# Fitting an antibody to a VapC ribonuclease

How does an antibody grip a surface where greasy side chains, charges and exposed backbone lie side by side? It must cover the first without crowding them and find polar partners for the rest. That is the problem posed by this VapC toxin family PIN domain ribonuclease from the Terrabacteria group.

Target sequence: MGGRGVVRRQFVDSSFYYALAKEEDPNHQIAAAAAAHKDVMFCTSRYVLAETMSLLTKRASKRTALKIANDVILSVETCLLDVTTTDFVDAWHLFAQYPDWDFDLIDAISFALMHREGIERALTFDYHFEQMGFTALPG

Starting antibody Fv: VH: EVQLVESGGGLVQPGGSLRLSCAASGFTVDIIVLHWVRQAPGKGLEWVARINVVFGQIRYADSVKGRFTISADTSKNTAYLQMNSLRAEDTAVYYCSRLLTEGGTLDEVWGQGTLVTVSS VL: DIQMTQSPSSLSASVGDRVTITCRASQDEDYNLAWYQQKPGKAPKLLIYSVTNLASGVPSRFSGSRSGTDFTLTISSLQPEDFATYYCQQKDGPRWTFGQGTKVEIK

This is the structural model for those sequences.
Amino acid sequence: MGGRGVVRRQFVDSSFYYALAKEEDPNHQIAAAAAAHKDVMFCTSRYVLAETMSLLTKRASKRTALKIANDVILSVETCLLDVTTTDFVDAWHLFAQYPDWDFDLIDAISFALMHREGIERALTFDYHFEQMGFTALPG
Amino acid sequence: EVQLVESGGGLVQPGGSLRLSCAASGFTVDIIVLHWVRQAPGKGLEWVARINVVFGQIRYADSVKGRFTISADTSKNTAYLQMNSLRAEDTAVYYCSRLLTEGGTLDEVWGQGTLVTVSS
Amino acid sequence: DIQMTQSPSSLSASVGDRVTITCRASQDEDYNLAWYQQKPGKAPKLLIYSVTNLASGVPSRFSGSRSGTDFTLTISSLQPEDFATYYCQQKDGPRWTFGQGTKVEIK
């Protein structure tokens, strides 16, 4: 329909990939529906990949972790963004500047990366993304 | 106790200017995202502006773009709305609001509002 | 560009009734949507964020849901303190807009 000339980028967080990988997760069905959208370019980082792999290996299995990695995160359809040295420094400053906030360093790296890339939308179930002023989807 | 207090409202002639302030107290962390929302007498809510002080991102409603400027002074934990070229349709109670987290869930803190009346 | 079309504009209900309020969005599936309650002379209060999540301290009789482009706020059993005006708000990039509101009145 109208508006098809621009593909919107969405940054994908580890909480989304976790829900997508685990059928029993309360958010699984919502995540699966959002992942099927064809008019969106899904982007992420190697830090999100590493966090997702660690979480699924510990809480599910390495087989489950490899399946989501191979089928989704590392597919040619996924835009894997590089985290620059400047992004990491910016993330560290953000992480250190707000010691009483409970977002972690991976979150801070995602925030810095999204800001540099001009990506306003995140696929996430982590409220920190909305707290930091990004649009949290799939709402 | 976490509070937001708006100030700076009043009566102003069309074409005039006012500066609203939104002071935060009782917060353990700095302002990150704050927005202004207004409500004309007897009418619904209208979003006006938003600022993200970490990334410097600012957004305005089309009705105020070019006339209003949102800003913040993080050292004073205070946000501002500079309103220029005021019109009668800008008459409203102006609220500021900010995200708050409690026990891993989101909430919002709103001020009590400050009335701006634009008339001759 | 259509914002949020909220319906009904008002309704009358009795304590204990199930109440539903709907906001319809465009066919764009990028919407993040919140629900607010406002009582006369008071600032709005956040009820629901990110379509389905209860804000802090909000009673479980409130729930949010989505079906396609229709977003729904449900009050499962209306209480005396629930007589108020309710607003949806879409939060998507440059367009943070409220619906026109739904006034819930005592029958």
């Amino acid at each position: 329909m109208g508006g098809r000339g621009v593909v919107r980028r969405q940054f994908v967080d580890s909480s989304f990939y976790y829900a997508l990988a685990k059928e029993e997760d309360p958010n699984h069905q919502i995540a699966a529906a959002a992942a099927a959208h064809k008019d969106v370019m899904f982007c992420t980082s190697r830090y999100v990949l590493a966090e997702t792999m660690s979480l699924l290996t510990k809480r599910a299995s390495k087989r489950t972790a490899l399946k989501i990695a191979n089928d989704v995160i590392l597919s040619v359809e996924t835009c894997l963004l590089d985290v620059t040295t400047t992004d990491f420094v910016d993330a560290w400053h953000l992480f250190a500047q707000y010691p009483d906030w409970d977002f972690d360093l991976i979150d801070a790296i995602s925030f810095a990366l999204m800001h540099r890339e001009g990506i306003e939308r995140a696929l996430t179930f982590d409220y920190h993304f909305e707290q930091m002023g990004f649009t949290a989807l799939p709402g | 106790e976490v509070q937001l207090v708006e100030s700076g409202g009043g009566l102003v002639q069309p074409g005039g200017s006012l500066r609203l302030s939104c002071a935060a107290s009782g917060f353990t962390v700095d302002i990150i995202v704050l927005h202004w929302v207004r409500q004309a007498p007897g009418k619904g809510l209208e979003w006006v502006a938003r600022i993200n002080v970490v990334f410097g991102q600012i957004r305005y409603a089309d009705s105020v773009k070019g006339r209003f400027t949102i800003s913040a002074d993080t050292s004073k934990n205070t946000a501002y709305l500079q309103m220029n070229s005021l019109r009668a349709e800008d008459t409203a109670v102006y609220y500021c609001s900010r995200l708050l987290t409690e026990g891993g869930t989101l909430d919002e803190v709103w001020g009590q509002g400050t009335l701006v009346t634009v008339s001759s | 560009d259509i914002q949020m079309t909220q319906s009904p504009s008002s309704l009358s209900a009795s304590v204990g009734d199930r109440v539903t309020i709907t906001c319809r969005a465009s066919q764009d599936e990028d919407y993040n949507l919140a629900w607010y309650q406002q009582k006369p002379g008071k600032a709005p209060k956040l009820l629901i964020y990110s379509v389905t999540n209860l804000a802090s301290g909000v009673p479980s009789r409130f729930s949010g849901s989505r079906s396609g482009t229709d977003f729904t706020l449900t009050i499962s059993s209306l209480q005396p303190e629930d007589f108020a005006t309710y607003y949806c708000q879409q939060k998507d990039g440059p367009r943070w807009t409220f619906g026109q509101g739904t006034k819930v009145e005592i029958k």

All structures and binding changes here are computed predictions, not experimental observations. H: and L: mark the antibody's heavy and light chains, each numbered sequentially; unprefixed residues belong to the target. Each mutant is built on, and compared with, the best design so far, called the baseline.

## H:F55W + H:G104F

H:Phe55, in CDR-H2, nestles against Phe111, His115, Met132 and Phe134, while H:Gly104, in CDR-H3, grazes Tyr127. What happens when both grow?

The mutant is far less likely to bind, by the model, and cannot be placed reliably. Either new ring may be too bulky.

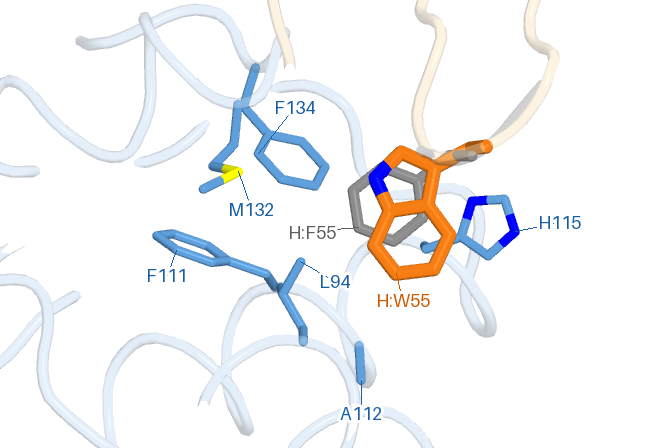
H:F55W near Phe111, His115, Met132 and Phe134, with the old side chain gray, the new one orange and target residues blue. Each close-up shows one of several predicted models, with close polar atoms joined by dashes; only those that persist from model to model count as bonds in the text.

## H:T101Q + L:E29Q

H:Thr101, in CDR-H3, rests against Tyr127 and Gln131; L:Glu29, in CDR-L1, only brushes His37. How do two glutamines fare?

Predicted affinity is higher, and this becomes the baseline. H:Gln101 reaches Trp101 and Asp102, hydrogen-bonding to the latter's backbone, while L:Gln29 makes no lasting contact. The backbone of H:Asp30 also gains a hydrogen bond to Trp101. Longer polar reach at H:101 may help, though neither mutation is tested alone.

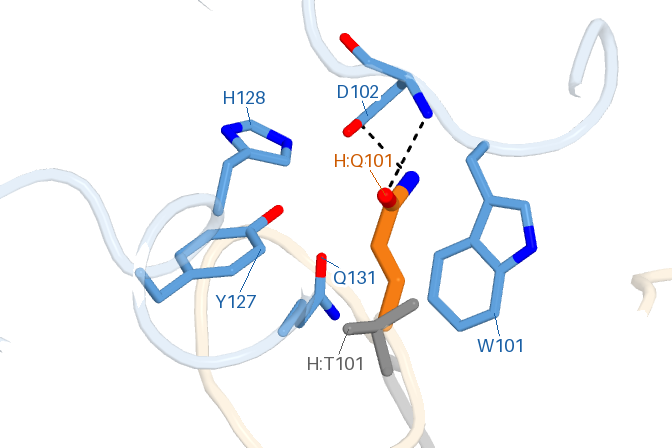
H:T101Q with Trp101, Asp102, Tyr127 and Gln131.

## H:I32W + H:F55T

H:Ile32, in CDR-H1, touches Tyr98, Trp101 and Met132, and H:Phe55 covers the neighboring hydrophobic patch. What if one grows while the other shrinks?

Predicted affinity is much lower, and no convincing complex emerges. Tryptophan could crowd its site, and threonine could leave the patch uncovered.

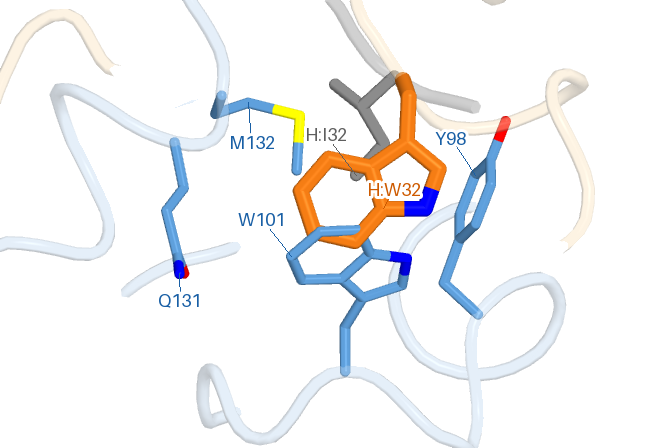
H:I32W overlaid on the baseline pose, near Tyr98, Trp101 and Met132.

## H:F55V + H:T105E + L:Y31L

H:Thr105 skims Tyr127 and L:Tyr31 skims Leu137, whereas H:Phe55 lies firmly against its patch. What follows from changing all three?

By the model, binding is far less likely, and the arrangement is uncertain. Tryptophan, threonine and valine at H:55 have each accompanied a steep fall, suggesting that phenylalanine's size and shape matter, although other mutations always came along.

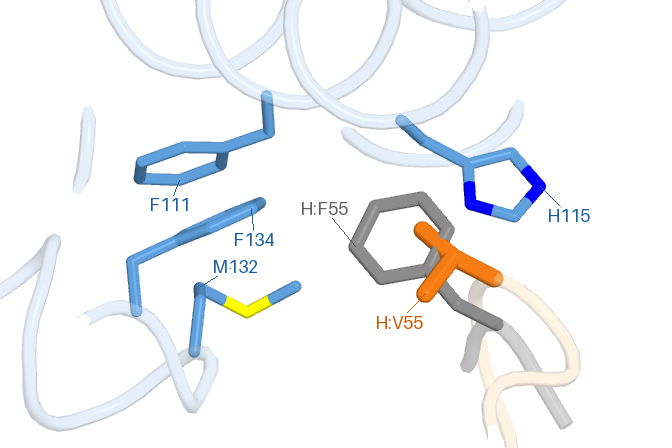
H:F55V with Phe111, His115, Met132 and Phe134.

## H:R50Q + H:N52L

In CDR-H2, H:Arg50 hydrogen-bonds to the backbone of Gly133, and H:Asn52 to that of Met132. Can glutamine and leucine stand in?

Predicted affinity is lower. H:Gln50 scarcely reaches Gly133, and H:Leu52 leans on Met132 without a hydrogen bond. H:Phe55 trades Met132 for Ala112, while L:Gln29 gains a bond to Arg8. Hydrophobic contact seems a poor substitute for satisfying exposed backbone.

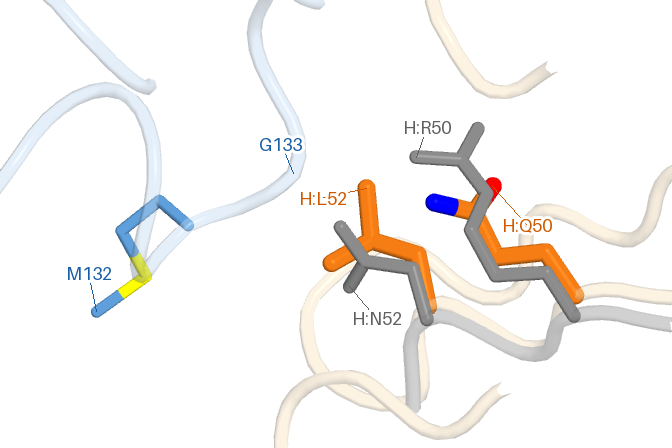
H:R50Q and H:N52L beside Met132 and Gly133.

## H:R50W + H:T105L

H:Arg50 bonds to Gly133, and H:Thr105 sits at the edge of Tyr127. What do more hydrophobic side chains do here?

The model makes binding much less likely and finds no dependable fit. As with glutamine, losing arginine's long, flexible hydrogen-bond donor is a plausible cost, though H:Leu105 may contribute.

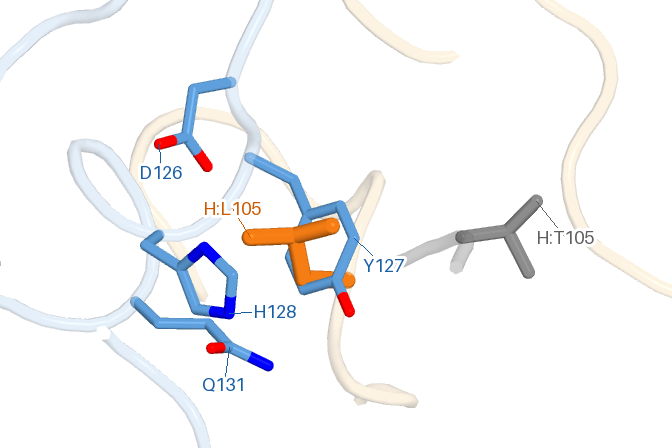
H:T105L overlaid on the baseline pose, near Asp126, Tyr127, His128 and Gln131.

## H:I32Y + L:S50T

H:Ile32 meets Tyr98, Trp101 and Met132; L:Ser50, in CDR-L2, hydrogen-bonds to Glu130. How does enlarging each, while offering a hydroxyl, turn out?

Predicted affinity is far lower, with no trustworthy placement. Together with the tryptophan mutant, this hints that H:32 lacks room for a ring, but threonine's extra methyl could also disturb the bond to Glu130.

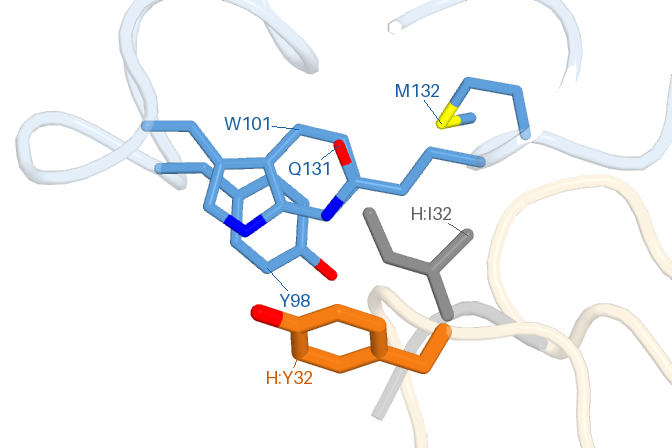
H:I32Y with Tyr98, Trp101, Gln131 and Met132.

## H:Q101R + L:T52Q + L:K91S

H:Gln101 touches Trp101 and bonds to the Asp102 backbone. L:Thr52 brushes Gly139, and L:Lys91, in CDR-L3, forms a salt bridge with Glu130. What comes of moving a positive charge between the chains?

This mutant is less likely to bind, by the model. H:Arg101 lies against Asp100 and Trp101 but loses the backbone bond. L:Gln52 only grazes Asn27 and Ile30, and L:Ser91 cannot form the salt bridge. The lost polar interactions may outweigh the new contacts.

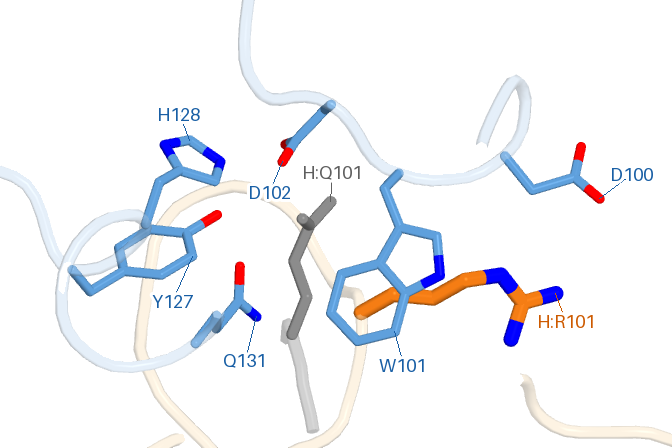
H:Q101R among Asp100, Trp101, Asp102 and Tyr127.

## H:G104F + L:D92N

H:Gly104 is just within reach of Tyr127. L:Asp92, in CDR-L3, pairs with Arg121 and touches Thr135. What is the effect of adding a ring and removing a charge?

Predicted affinity ends up much lower, and the complex is unresolved. H:G104F also appears in an earlier steep fall, so the loop may need glycine's small size or flexibility. The lost salt bridge need not be the cause.

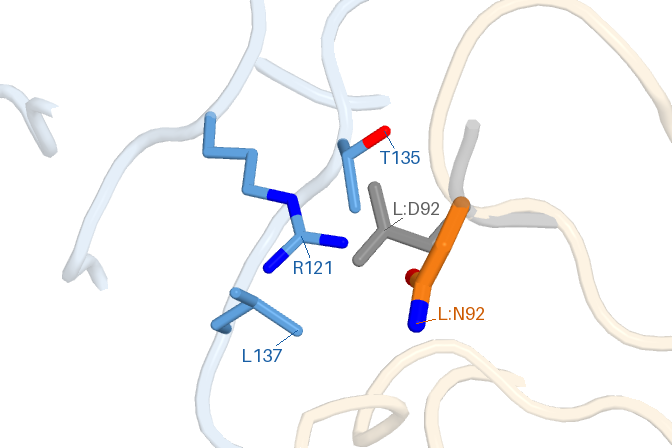
L:D92N with Arg121, Thr135 and Leu137.

## H:V29S + L:Q29I

H:Val29, in CDR-H1, lies against Asp100 and Trp101, while L:Gln29 has no regular partner. What if the first becomes polar and the second hydrophobic?

The result is lower predicted affinity. Neither new residue holds a contact, and the antibody shifts: H:Thr28 takes up Trp101, CDR-H3 meets Thr135, and H:Val54 and H:Phe55 leave Met132. Serine may be too small to steady this edge.

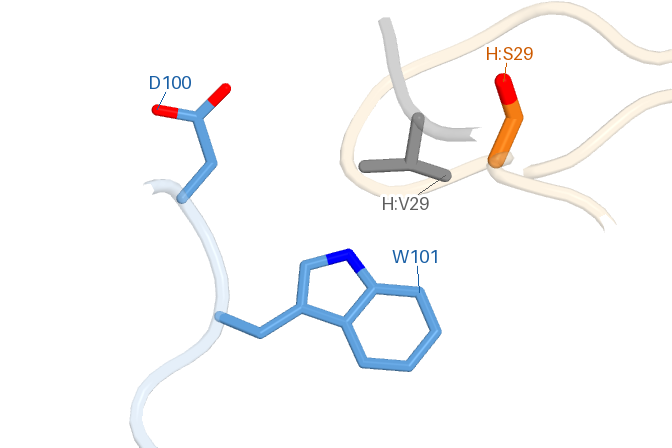
H:V29S beside Asp100 and Trp101.

## H:N52G + H:L99M + H:G104Q

H:Asn52 bonds to the Met132 backbone, H:Leu99 in CDR-H3 presses against Glu130 and Gln131, and H:Gly104 grazes Tyr127. Where do these three mutations lead?

Binding becomes far less likely in the model, which settles on no clear orientation. Glycine, like leucine, removes the side-chain hydrogen bond at H:52, and H:104 again gains bulk; any of the three could be responsible.

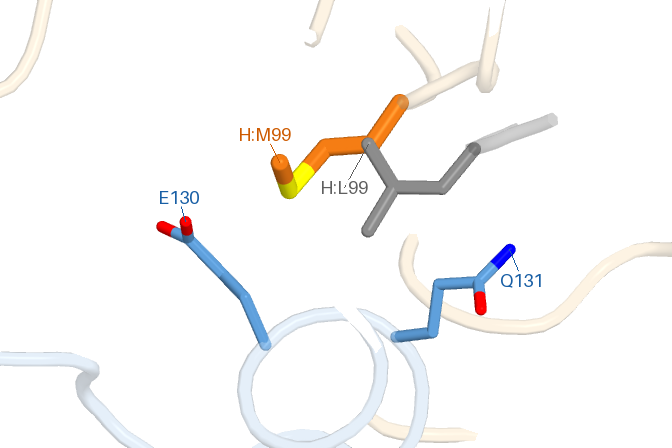
H:L99M with Glu130 and Gln131.

## H:V54I + H:L99M

H:Val54, in CDR-H2, fits against Leu94, Tyr98 and Met132, and H:Leu99 against Glu130 and Gln131. How much do two conservative swaps matter?

Predicted affinity is much lower, without a credible structure to explain why. Both H:L99M mutants fare poorly, so leucine's branched shape may matter, but isoleucine could also overfill its site.

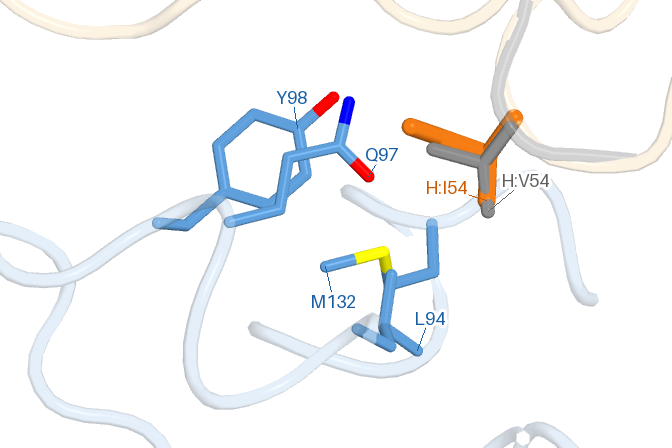
H:V54I with Leu94, Gln97, Tyr98 and Met132.

## H:V29E + L:D30Y

H:Val29 touches Asp100 and Trp101. L:Asp30, in CDR-L1, hydrogen-bonds to His37 and contacts Leu137. What happens when one gains a charge and the other exchanges its charge for a ring?

The model rates this mutant more likely to bind, and it becomes the baseline. H:Glu29 keeps both contacts, perhaps because it has the reach that serine lacks, and H:Thr28 gains Asp100. Yet L:Tyr30 has no consistent partner, and H:Leu99 and L:Asn32 lose Glu130. The contacts do not readily explain the gain.

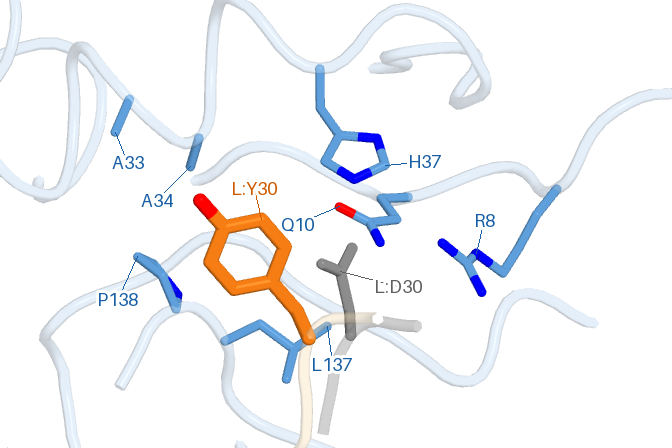
L:D30Y near Gln10, Ala34, His37, Leu137 and Pro138.

## H:Q57E + L:D92Y + L:G93D

H:Gln57, in CDR-H2, brushes His115. L:Asp92 pairs with Arg121 and touches Thr135, while L:Gly93 has no lasting contact. How does rearranging the acidic groups play out?

Predicted affinity is higher, and all three mutations enter the baseline. H:Glu57 hydrogen-bonds to His115. L:Tyr92 lies against Arg121 and Leu137, its backbone bonding to Arg121 and Thr135, while L:Asp93 just reaches Arg121. H:Gln101 gains a hydrogen bond to Tyr127 and H:Leu99 regains Glu130, although CDR-H1 loses contacts with Asp100 and Tyr98. Broader coverage and new hydrogen bonds apparently outweigh the salt bridge, with the credit undivided.

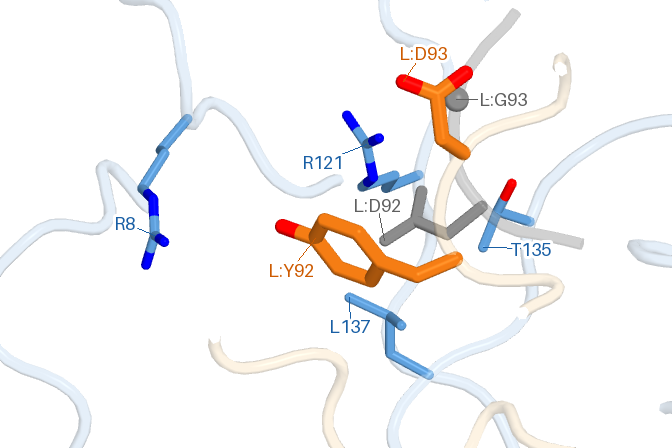
L:D92Y and L:G93D with Arg121, Thr135 and Leu137.

## H:D30Q + L:N32D

H:Asp30 lightly touches Trp101, and L:Asn32, in CDR-L1, hydrogen-bonds to the Ala136 backbone. What if an acid and an amide trade chains?

Predicted affinity is far lower. H:Gln30 merely skims Tyr98 and Trp101. L:Asp32 touches Thr135 and Ala136 but loses the hydrogen bond and sits near the like-charged Glu130. L:Tyr30 loses the contacts it holds in the baseline with Gln10, His37 and Leu137. L:Lys91 regains its salt bridge, but that seemingly cannot offset the repulsion and lost bonds.

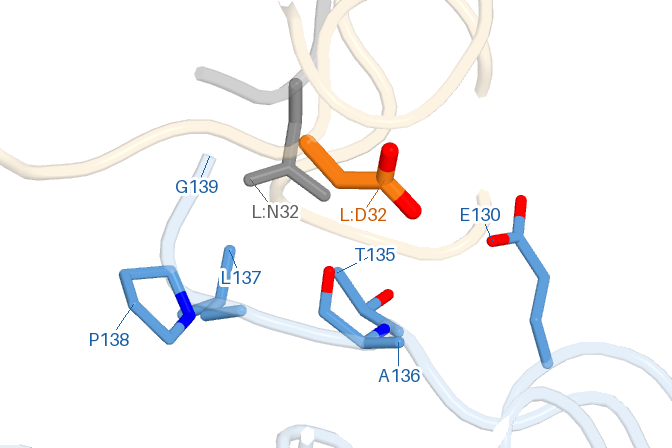
L:N32D near Glu130, Thr135, Ala136 and Leu137.

## The resulting design

The best design carries H:V29E + H:Q57E + H:T101Q + L:E29Q + L:D30Y + L:D92Y + L:G93D. Its predicted affinity is much higher than the starting antibody's, and its interface is modelled with confidence.

Final sequence: VH: EVQLVESGGGLVQPGGSLRLSCAASGFTEDIIVLHWVRQAPGKGLEWVARINVVFGEIRYADSVKGRFTISADTSKNTAYLQMNSLRAEDTAVYYCSRLLQEGGTLDEVWGQGTLVTVSS VL: DIQMTQSPSSLSASVGDRVTITCRASQDQYYNLAWYQQKPGKAPKLLIYSVTNLASGVPSRFSGSRSGTDFTLTISSLQPEDFATYYCQQKYDPRWTFGQGTKVEIK

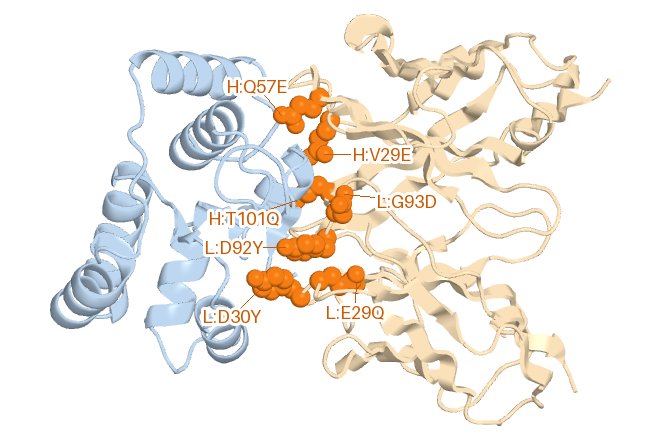
The whole final complex, with the target pale blue, the antibody pale orange and side chains that differ from the start as orange spheres.

## What this target wants

The predictions favor a closely fitted hydrophobic center around Met132: phenylalanine at H:55, also covering Phe111, His115 and Phe134, and compact branched residues at H:32 and H:54. Nearby, leucines at H:99 and H:106 rest against Glu130.

They also favor hydrogen-bond donors for the target's exposed backbone: H:Arg50 for Gly133, H:Asn52 for Met132 and L:Asn32 for Ala136. Around these, long polar side chains suit the rim, with H:Glu57 at His115, H:Arg59 at Glu120, H:Gln101 at Tyr127 and H:Glu29 against Trp101. Tyrosines at L:30, L:31 and L:92 cover the stretch from Leu137 to Gly139, with L:Tyr30 also bonding to Gln10 and His37.

Because mutations always arrive in groups, the warnings are inferences. The predictions favor avoiding rings at H:32, replacements for H:Phe55 or H:Gly104, methionine at H:99, the loss of donors to the target's backbone, and an acid at L:32 beside Glu130.